Editing a nanobody against the iron-binding region of desulfoferrodoxin

The target, the ferrous iron-binding region of a Desulfurobacteriaceae desulfoferrodoxin: MKVFGPEPEGKRKHTPVIEAPAKVKKGEWFDVKVVVGKDIAHPNTKEHWIAHISLWAGDFLVAKADLEPEKAASEVIFKVKLEETTTLTAHAYCNLHGLWHSEEVTVEVEE

The starting nanobody: QVQLQESGGGLVQAGGSLRLSCAASGSSVIILEMGWYRQAPGKEREQVAGIDIFGYTNYADSVKGRFTISRDNDTVYLQMNSLKPEDTAVYYCAAEAIRRGGSGGGFDYWGQGTQVTVSS

Co-folded model of the target and the binder:
Amino acid sequence: MKVFGPEPEGKRKHTPVIEAPAKVKKGEWFDVKVVVGKDIAHPNTKEHWIAHISLWAGDFLVAKADLEPEKAASEVIFKVKLEETTTLTAHAYCNLHGLWHSEEVTVEVEE
Amino acid sequence: QVQLQESGGGLVQAGGSLRLSCAASGSSVIILEMGWYRQAPGKEREQVAGIDIFGYTNYADSVKGRFTISRDNDTVYLQMNSLKPEDTAVYYCAAEAIRRGGSGGGFDYWGQGTQVTVSS
């Protein structure tokens, strides 16, 4: 599915939402949570589920999680380390409705 | 500048086959997903098939088992078998991309469309 941008706040079913600290220390590990179905639950059946969630730093893939239907919720916590202030985006793939991506979230990196 | 170039449309008898191709040009982007949409006269544009950068595919229920999407680098193909008159439409290639060296913000772009006509 072609992605036309995030669903509006309060209506997010496919649009992944990033939860990350606003500031982190250079070189220290921190959690980045990505949630699909934040406002409206997404189906999770063998016929209709979120098949993968990926986290991107600019144009570089940080990590991708492949999710089994019915057995894995459509949310993932990634352990991330940054060396400089970075904009994160997340992508989620629905097996029926294609790829969806988050709004940009900037994580400030301090020394 | 990015562009999509479709080819392979035409007239075919019911039960026949066509293969659509769509080539993306532009070295400044990473294409995250490519796919096909169609629009019949008097109808809204509908999703047909998509394939993402990792090779995951999606299909509309009306084409499952008859159509196969595939991707080779920045070219996407749609193999359309067992065509029916209701498959008659303008078929549009579409892509979602991010810019190399950019923040990861995505954008969509579309081809001009190619006519597929299935006669009974």
């Amino acid at each position: 599915m072609k992605v036309f941008g995030p669903e509006p706040e309060g209506k997010r079913k496919h649009t992944p939402v990033i939860e990350a600290p606003a500031k982190v220390k250079k070189g220290e590990w921190f959690d980045v949570k990505v949630v699909v179905g934040k406002d409206i639950a997404h189906p999770n059946t063998k016929e209709h589920w979120i098949a993968h969630i990926s986290l991107w730093a600019g144009d570089f893939l940080v990590a991708k999680a492949d999710l089994e239907p019915e057995k894995a919720a459509s949310e993932v916590i990634f352990k991330v380390k940054l060396e400089e202030t970075t904009t994160l985006t997340a992508h989620a793939y629905c097996n029926l409705h294609g790829l969806w991506h988050s709004e940009e979230v900037t994580v400030e990196v301090e020394e | 500048q990015v562009q999509l170039q479709e080819s392979g449309g035409g007239l075919v008898q019911a039960g026949g086959s066509l293969r659509l191709s769509c080539a993306a040009s532009g070295s400044s982007v990473i294409i995250l997903e490519m796919g096909w949409y169609r629009q019949a006269p008097g109808k809204e544009r509908e999703q047909v098939a998509g394939i993402d950068i990792f090779g995951y595919t999606n299909y509309a229920d009306s084409v499952k088992g008859r159509f196969t999407i595939s991707r080779d680098n920045d070219t996407v193909y749609l193999q359309m078998n067992s065509l029916k008159p209701e498959d008659t439409a303008v078929y549009y290639c579409a892509a979602e991309a991010i810019r190399r060296g950019g923040s990861g913000g995505g954008f969509d772009y579309w081809g001009q469309g190619t006519q597929v006509t299935v006669s009974s």

The site was a face of target strands carrying His52, Trp56, Thr89, His91, Tyr93, Leu99 and His101, bordered by loops holding Val3, Phe4, Gly58, Asp59 and Glu104. The nanobody's CDR2 lay against the target's His52 and Tyr93, CDR1 against Trp56 and Leu99, and CDR3 against Asp59, His101 and Glu104. Numbering is sequential along each chain, with no antibody scheme.

All structures and outcomes here came from computed predictions, and no affinity was measured. Each mutant was built on the best design so far, called the working design, and compared with it.

Mutant 1. D108G removed a CDR3 aspartate that had rested against the target's Lys2. The mutant was superior by the score and became the working design. Gly108 only grazed the target's Val3, but the binder's Ala94 now packed against the target's Phe4. Removing a charged side chain may have let this hydrophobic stretch of the target settle closer.

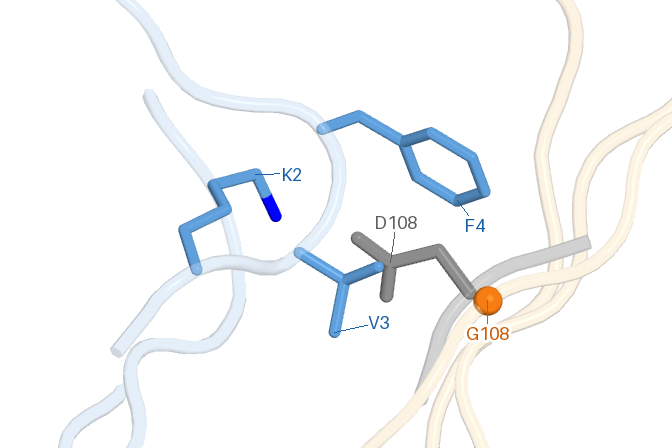
D108G beside the target's Lys2, Val3 and Phe4, with the old side chain in gray, the new in orange and target residues in blue. Each close-up shows one of several predicted models, with close polar atoms joined by dashes; the description keeps to bonds found in a majority of the models.

Mutant 2. D52E and F54V in CDR2 came with R99P and G104A in CDR3. Asp52 had hydrogen-bonded to the target's His52 and packed against Tyr93, while Phe54 had leaned on the target's His52, Leu61 and Lys64. The CDR3 pair had made only glancing contact. The mutant was far inferior by the score. No reliable pose emerged, so blame could not be assigned, although valine offers much less packing surface than phenylalanine.

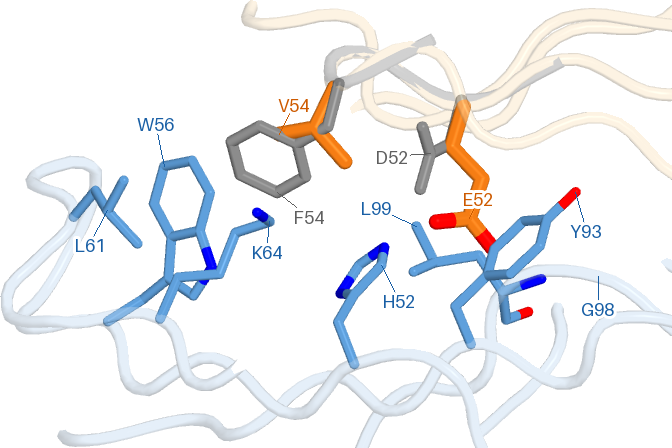
D52E and F54V, laid onto the earlier design's pose, near the target's His52, Leu61, Lys64 and Tyr93.

Mutant 3. L32F, I98Y and Y109F were made together. Leu32 had packed against the target's Trp56, His91 and Leu99, and Ile98 against Trp56 and Asp59; Tyr109 had no lasting contact. The edits were expected to reduce affinity greatly. Phe32 kept the leucine's partners, but Tyr98 shifted to the target's Thr89, His91 and His101, and the binder's Ser103 lost its contacts. The larger rings may have displaced CDR3.

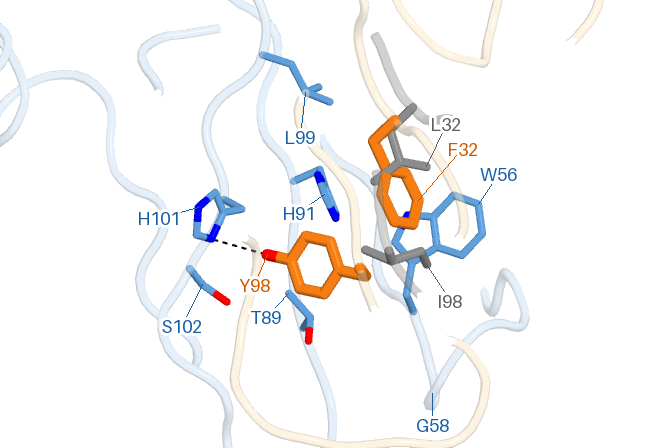
I98Y and L32F among the target's Trp56, Thr89, His91, Leu99 and His101.

Mutant 4. E96I replaced a CDR3 glutamate that formed a salt bridge with the target's Lys2, hydrogen-bonded to His101 and the Val3 backbone, and packed against Val3 and Phe4. By the score, this mutant was far inferior. Ile96 merely packed against the target's Phe4 and His101. In this setting, hydrophobic contact apparently could not repay the loss of a polar network.

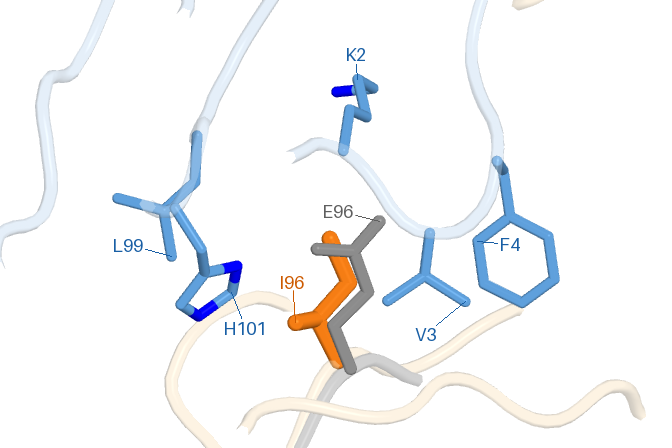
E96I with the target's Lys2, Val3, Phe4 and His101.

Mutant 5. G105I, G106P and F107Y rewrote a stretch of CDR3. The Gly105 backbone had hydrogen-bonded to the target's Glu104, while Gly106 and Phe107 had only brushed the target. The set was expected to enhance affinity and was carried forward. Ile105 packed against the target's Thr89, His101 and Glu104, Pro106 met His101, and Tyr107 made no lasting contact. The binder's Gly102 gained a backbone hydrogen bond to the target's Asp59, as did Gly104 to Gly58 and His91. Added packing and a stiffer loop probably helped, though no edit was tested alone.

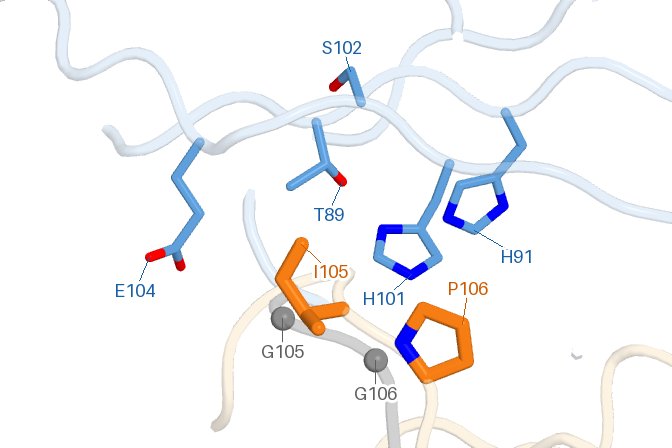
G105I and G106P against the target's Thr89, His101 and Glu104.

Mutant 6. Y56R, E96T and G104A spanned CDR2 and CDR3. Tyr56 had packed against the target's Ala51, His52 and Tyr93, with hydrogen bonds to Asp66 and Tyr93. Glu96 by now touched only the target's Met1, and Gly104 made the backbone bonds just described. A large reduction in affinity was expected. Arg56 retained only the contact with the target's Ala51, whereas Thr96 reached Val3 and Ala104 kept its backbone bonds. Losing the tyrosine was the likeliest cause.

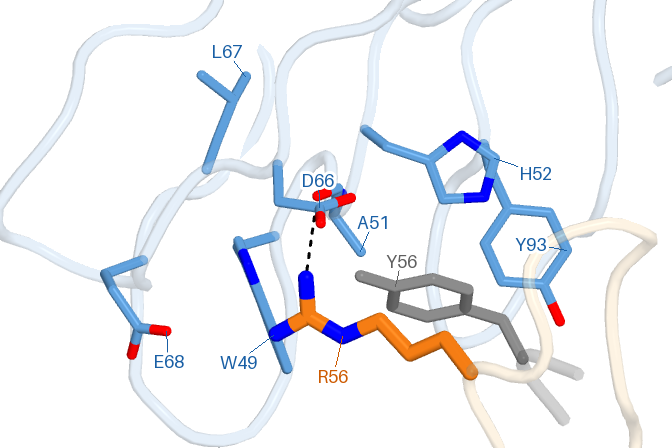
Y56R near the target's Ala51, His52, Asp66 and Tyr93.

Mutant 7. G104L added a side chain where the binder's backbone had bonded to the target's Gly58 and His91. The mutant was inferior by the score. Leu104 packed against the target's Gly58, Thr87, Thr89 and Glu104, but traded the original bonds for one to Glu104. The binder's Leu32, Ile98 and Gly101 also lost contacts. Glycine probably allowed a close backbone approach that the new packing could not replace.

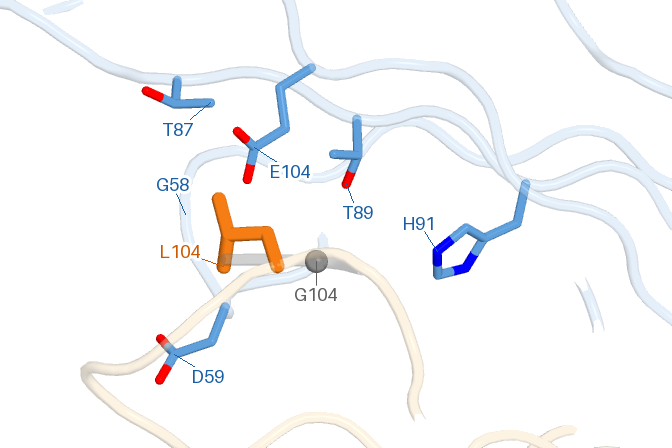
G104L beside the target's Gly58, Thr89, His91 and Glu104.

Mutant 8. F54S, R100E, G102L and G104Q came as a set. Phe54 had packed against the target's His52, Leu61 and Lys64, Arg100 had skimmed Asp59, and the glycines had bonded to Asp59, Gly58 and His91. The score placed this mutant far below the working design, and its pose was uncertain. Losing the ring, crowding the loop or putting an acid near the target's Asp59 could each have contributed.

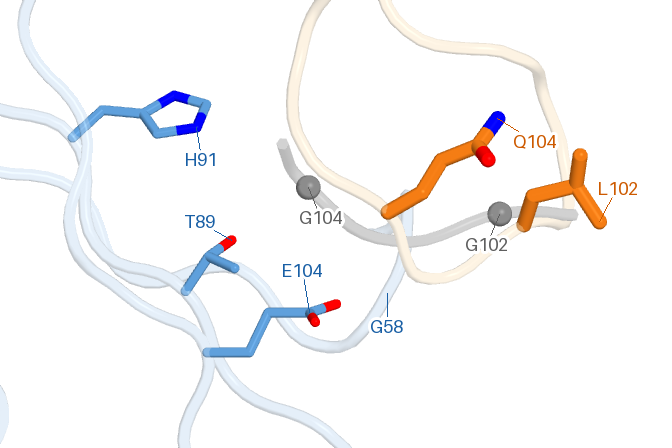
G104Q and G102L, laid onto the earlier design's pose, near the target's Gly58, Thr89, His91 and Glu104.

Mutant 9. G50L and D52V in CDR2 accompanied R100Y and G104W in CDR3. Gly50 and Arg100 had only fringe contacts, while Asp52 had bonded to the target's His52, and Gly104 to Gly58 and His91. Affinity was expected to fall sharply. The complex could not be modelled with confidence, though tryptophan seemed a poor match for the close approach at binder position 104.

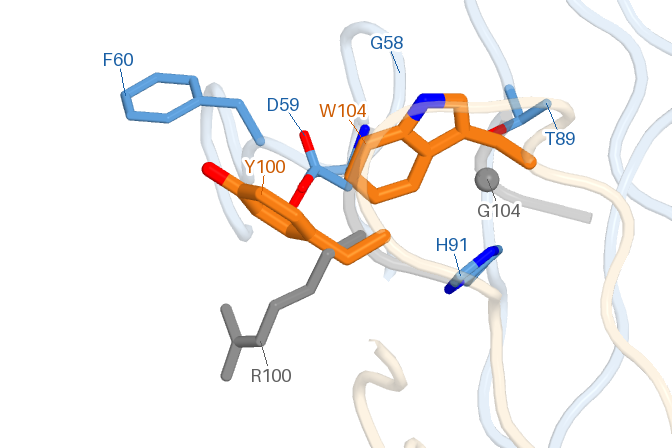
G104W and R100Y, laid onto the earlier design's pose, near the target's Gly58, Asp59, Thr89 and His91.

Mutant 10. Y56K, E96Y, G104N and I105H were combined. Tyr56 had held the target's patch around His52 and Asp66, Glu96 had touched Met1, Gly104 had bonded to Gly58 and His91, and Ile105 had packed against Thr89, His101 and Glu104. The result was far inferior by the score. Lys56 scarcely reached the target's Asp66, and Tyr96 lay against Leu99. Asn104 and His105 formed new hydrogen bonds, but these apparently did not offset the lost packing and backbone bonds.

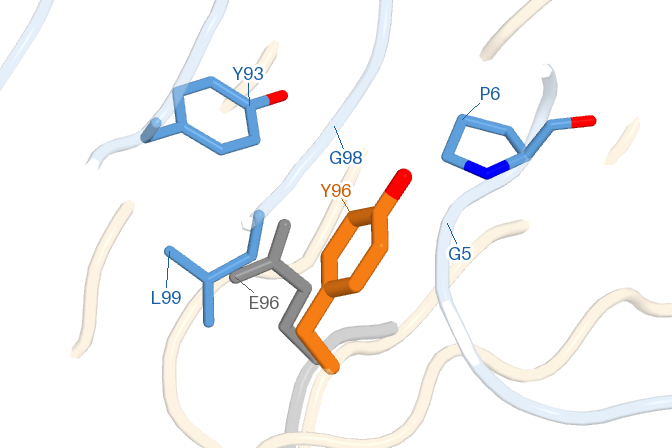
E96Y, with the old binder laid onto the new pose, near the target's Tyr93, Gly98 and Leu99.

Mutant 11. S28G, N58H, E96I and A97V involved all three CDRs. Asn58 had hydrogen-bonded to the target's Tyr93 and packed against Leu96, and Glu96 had touched Met1; Ser28 and Ala97 had no lasting contacts. The mutant was superior by the score and became the working design. His58 kept the asparagine's interactions and added a backbone bond to the target's Tyr93, plus packing against Tyr93 and Gly98. Ile96 packed against the target's Val3 and Phe4. E96I had done badly in mutant 4, but the glutamate had since lost its polar network, so replacing it probably cost less. The gain could not be credited to any single edit.

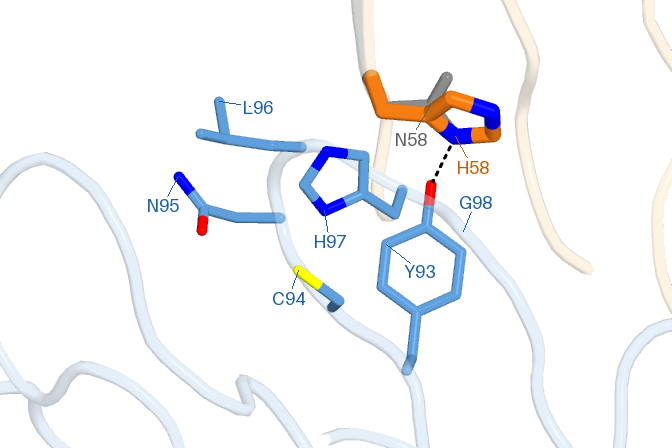
N58H against the target's Tyr93, Leu96 and Gly98.

Mutant 12. D52V, R100Y and G101T were introduced together. Asp52 had engaged the target's His52 and Tyr93, Arg100 had skimmed Asp59, and the Gly101 backbone had bonded to Asp59. The edits were expected to reduce affinity substantially. Tyr100 packed against the target's Asp59, but Val52 and Thr101 made only faint contact, and the binder's Glu33, Tyr56 and Gly102 lost hydrogen bonds. Weakened polar anchoring was a plausible cause.

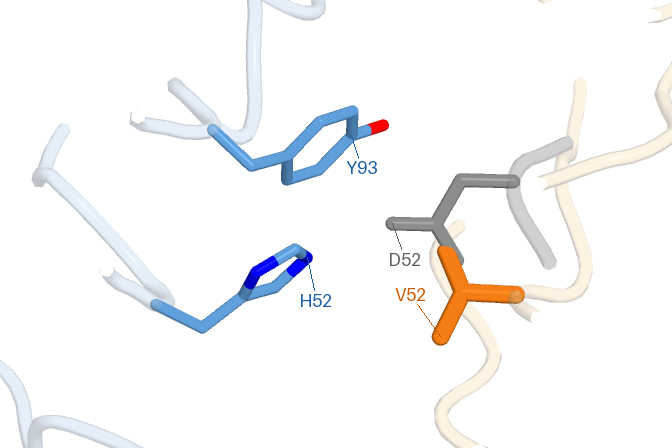
D52V beside the target's His52 and Tyr93.

Mutant 13. L32N, Y56A and G104K altered a residue in each CDR. Leu32 had packed against the target's Trp56 and Leu99, Tyr56 had spanned Ala51, His52, Asp66 and Tyr93, and Gly104 now bonded to Gly58, Thr89 and His91. This mutant was far inferior by the score. Asn32 hardly made contact, and Ala56 held only the target's Tyr93. Lys104 formed a salt bridge with the target's Asp59, which apparently could not make up for the lost packing and backbone bonds.

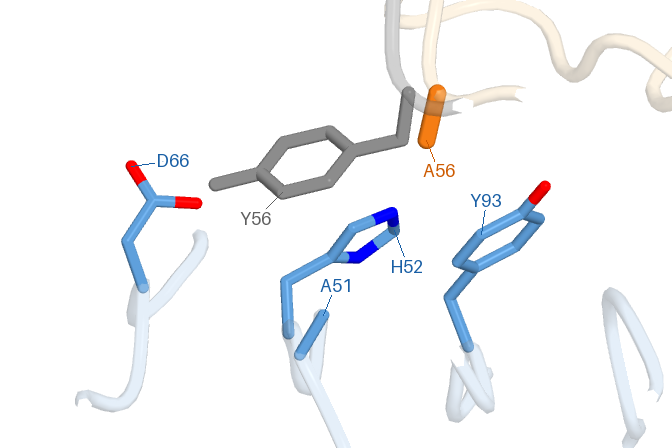
Y56A near the target's Ala51, His52, Asp66 and Tyr93.

Mutant 14. G108P replaced a glycine that lightly touched the target's Val3 and Phe4. A large loss of affinity was expected. Pro108 packed against the target's Phe4, yet the binder's Glu33, His58 and Ser103 lost hydrogen bonds. Proline restricts the backbone and may have shifted the fit well beyond its own position.

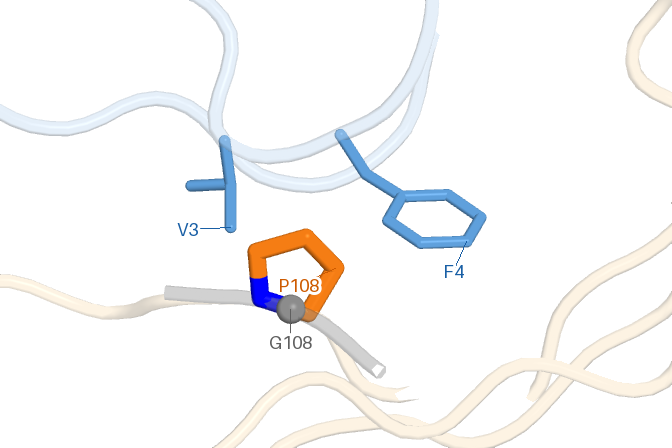
G108P beside the target's Val3 and Phe4.

Mutant 15. D52H came with I96M, G104Q and P106N. Asp52 had bonded to the target's His52, and Gly104 to Gly58, Thr89 and His91. Ile96 had packed against the target's Val3 and Phe4, and Pro106 against Val3 and His101. By the score, the mutant was far inferior. The binder's new His52 lacked the hydrogen bond, Met96 moved to the target's Leu99, Gln104 bonded only to the target's Glu104, and Asn106 lost contact. Several anchors thus seemed to give way together.

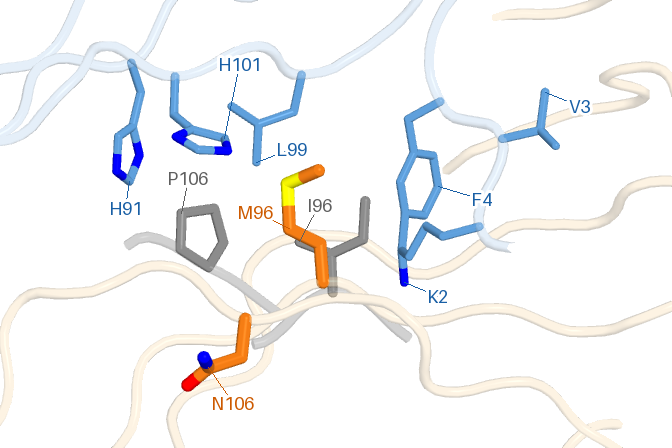
I96M and P106N near the target's Val3, Phe4, Leu99 and His101.

Mutant 16. I30N, T57M, G102Y and P106Q were combined. Ile30 and Thr57 had only grazed the target, while Gly102 had bonded to its Asp59 backbone and Pro106 had packed against its Val3 and His101. The set was expected to reduce affinity greatly. Asn30 and Met57 stayed peripheral, Tyr102 made no lasting contact, and Gln106 moved to the target's Leu99. The binder's Leu32, His58 and Ile96 also lost packing, suggesting that the CDR3 edits had disturbed the pose.

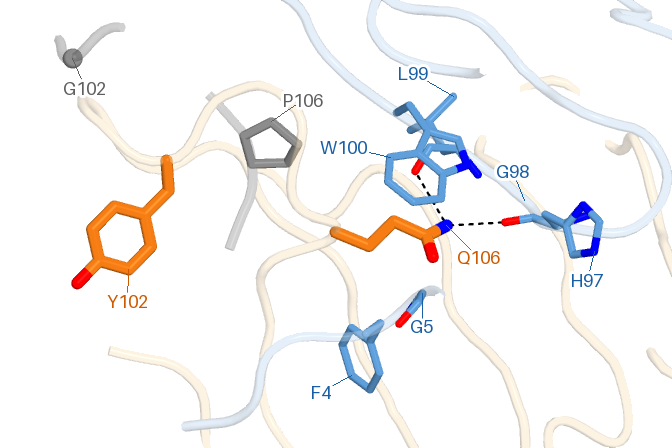
P106Q and G102Y, with the old binder laid onto the new pose, near the target's Phe4, Gly98 and Leu99.

Mutant 17. D52S accompanied R100H, G101M and G102S. Asp52 had engaged the target's His52 and Tyr93, Arg100 had skimmed Asp59, and the glycines had made backbone bonds to Asp59. The mutant was far inferior by the score. Yet the new residues preserved these interactions, and His100 added a hydrogen bond to the target's Asp59. Although the binder's His58 lost its backbone bond to the target's Tyr93, the contacts did not explain so large a drop.

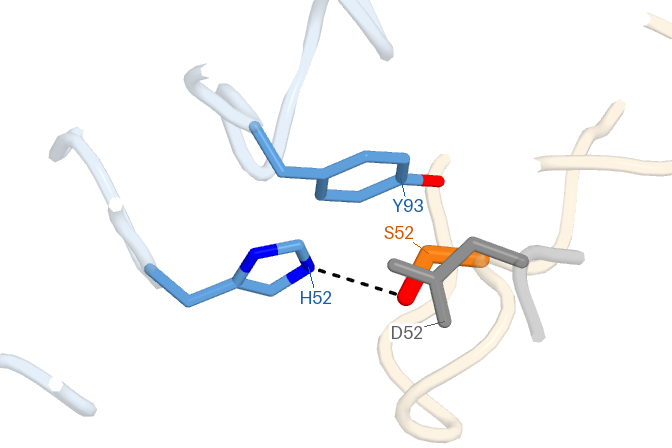
D52S beside the target's His52 and Tyr93.

The best design overall was mutant 11, carrying S28G, N58H, E96I, A97V, G105I, G106P, F107Y and D108G. It was far superior to the start by the score, with a confidently predicted interface.

Its sequence: QVQLQESGGGLVQAGGSLRLSCAASGSGVIILEMGWYRQAPGKEREQVAGIDIFGYTHYADSVKGRFTISRDNDTVYLQMNSLKPEDTAVYYCAAIVIRRGGSGIPYGYWGQGTQVTVSS

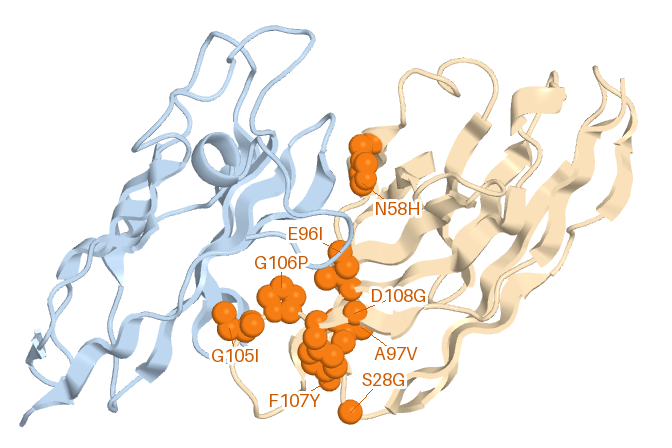
The final complex, with the target in pale blue, the binder in pale orange and side chains that differ from the start as orange spheres.

For this target, the predictions favored a CDR2 with Asp52 bonding to the target's His52, aromatic Phe54 and Tyr56 packing around that histidine, and His58 against the target's Tyr93. They favored aliphatic Leu32 and Ile98 on the target's Trp56, and Ile105 and Pro106 on its His101. Binder glycines at 101, 102 and 104 suited backbone bonding to the target's Gly58, Asp59, Thr89 and His91. Near the target's Val3 and Phe4, Gly108 was preferred, and Ile96 fitted once the glutamate there had lost its polar partners.

The predictions argued most directly against leucine at binder position 104 and proline at 108. Replacing Asp52, Phe54, Tyr56 or Pro106 also fared badly, though always alongside other edits. Above all, they disfavored buying a new side-chain contact at the cost of hydrogen bonds that already held the loops against the target.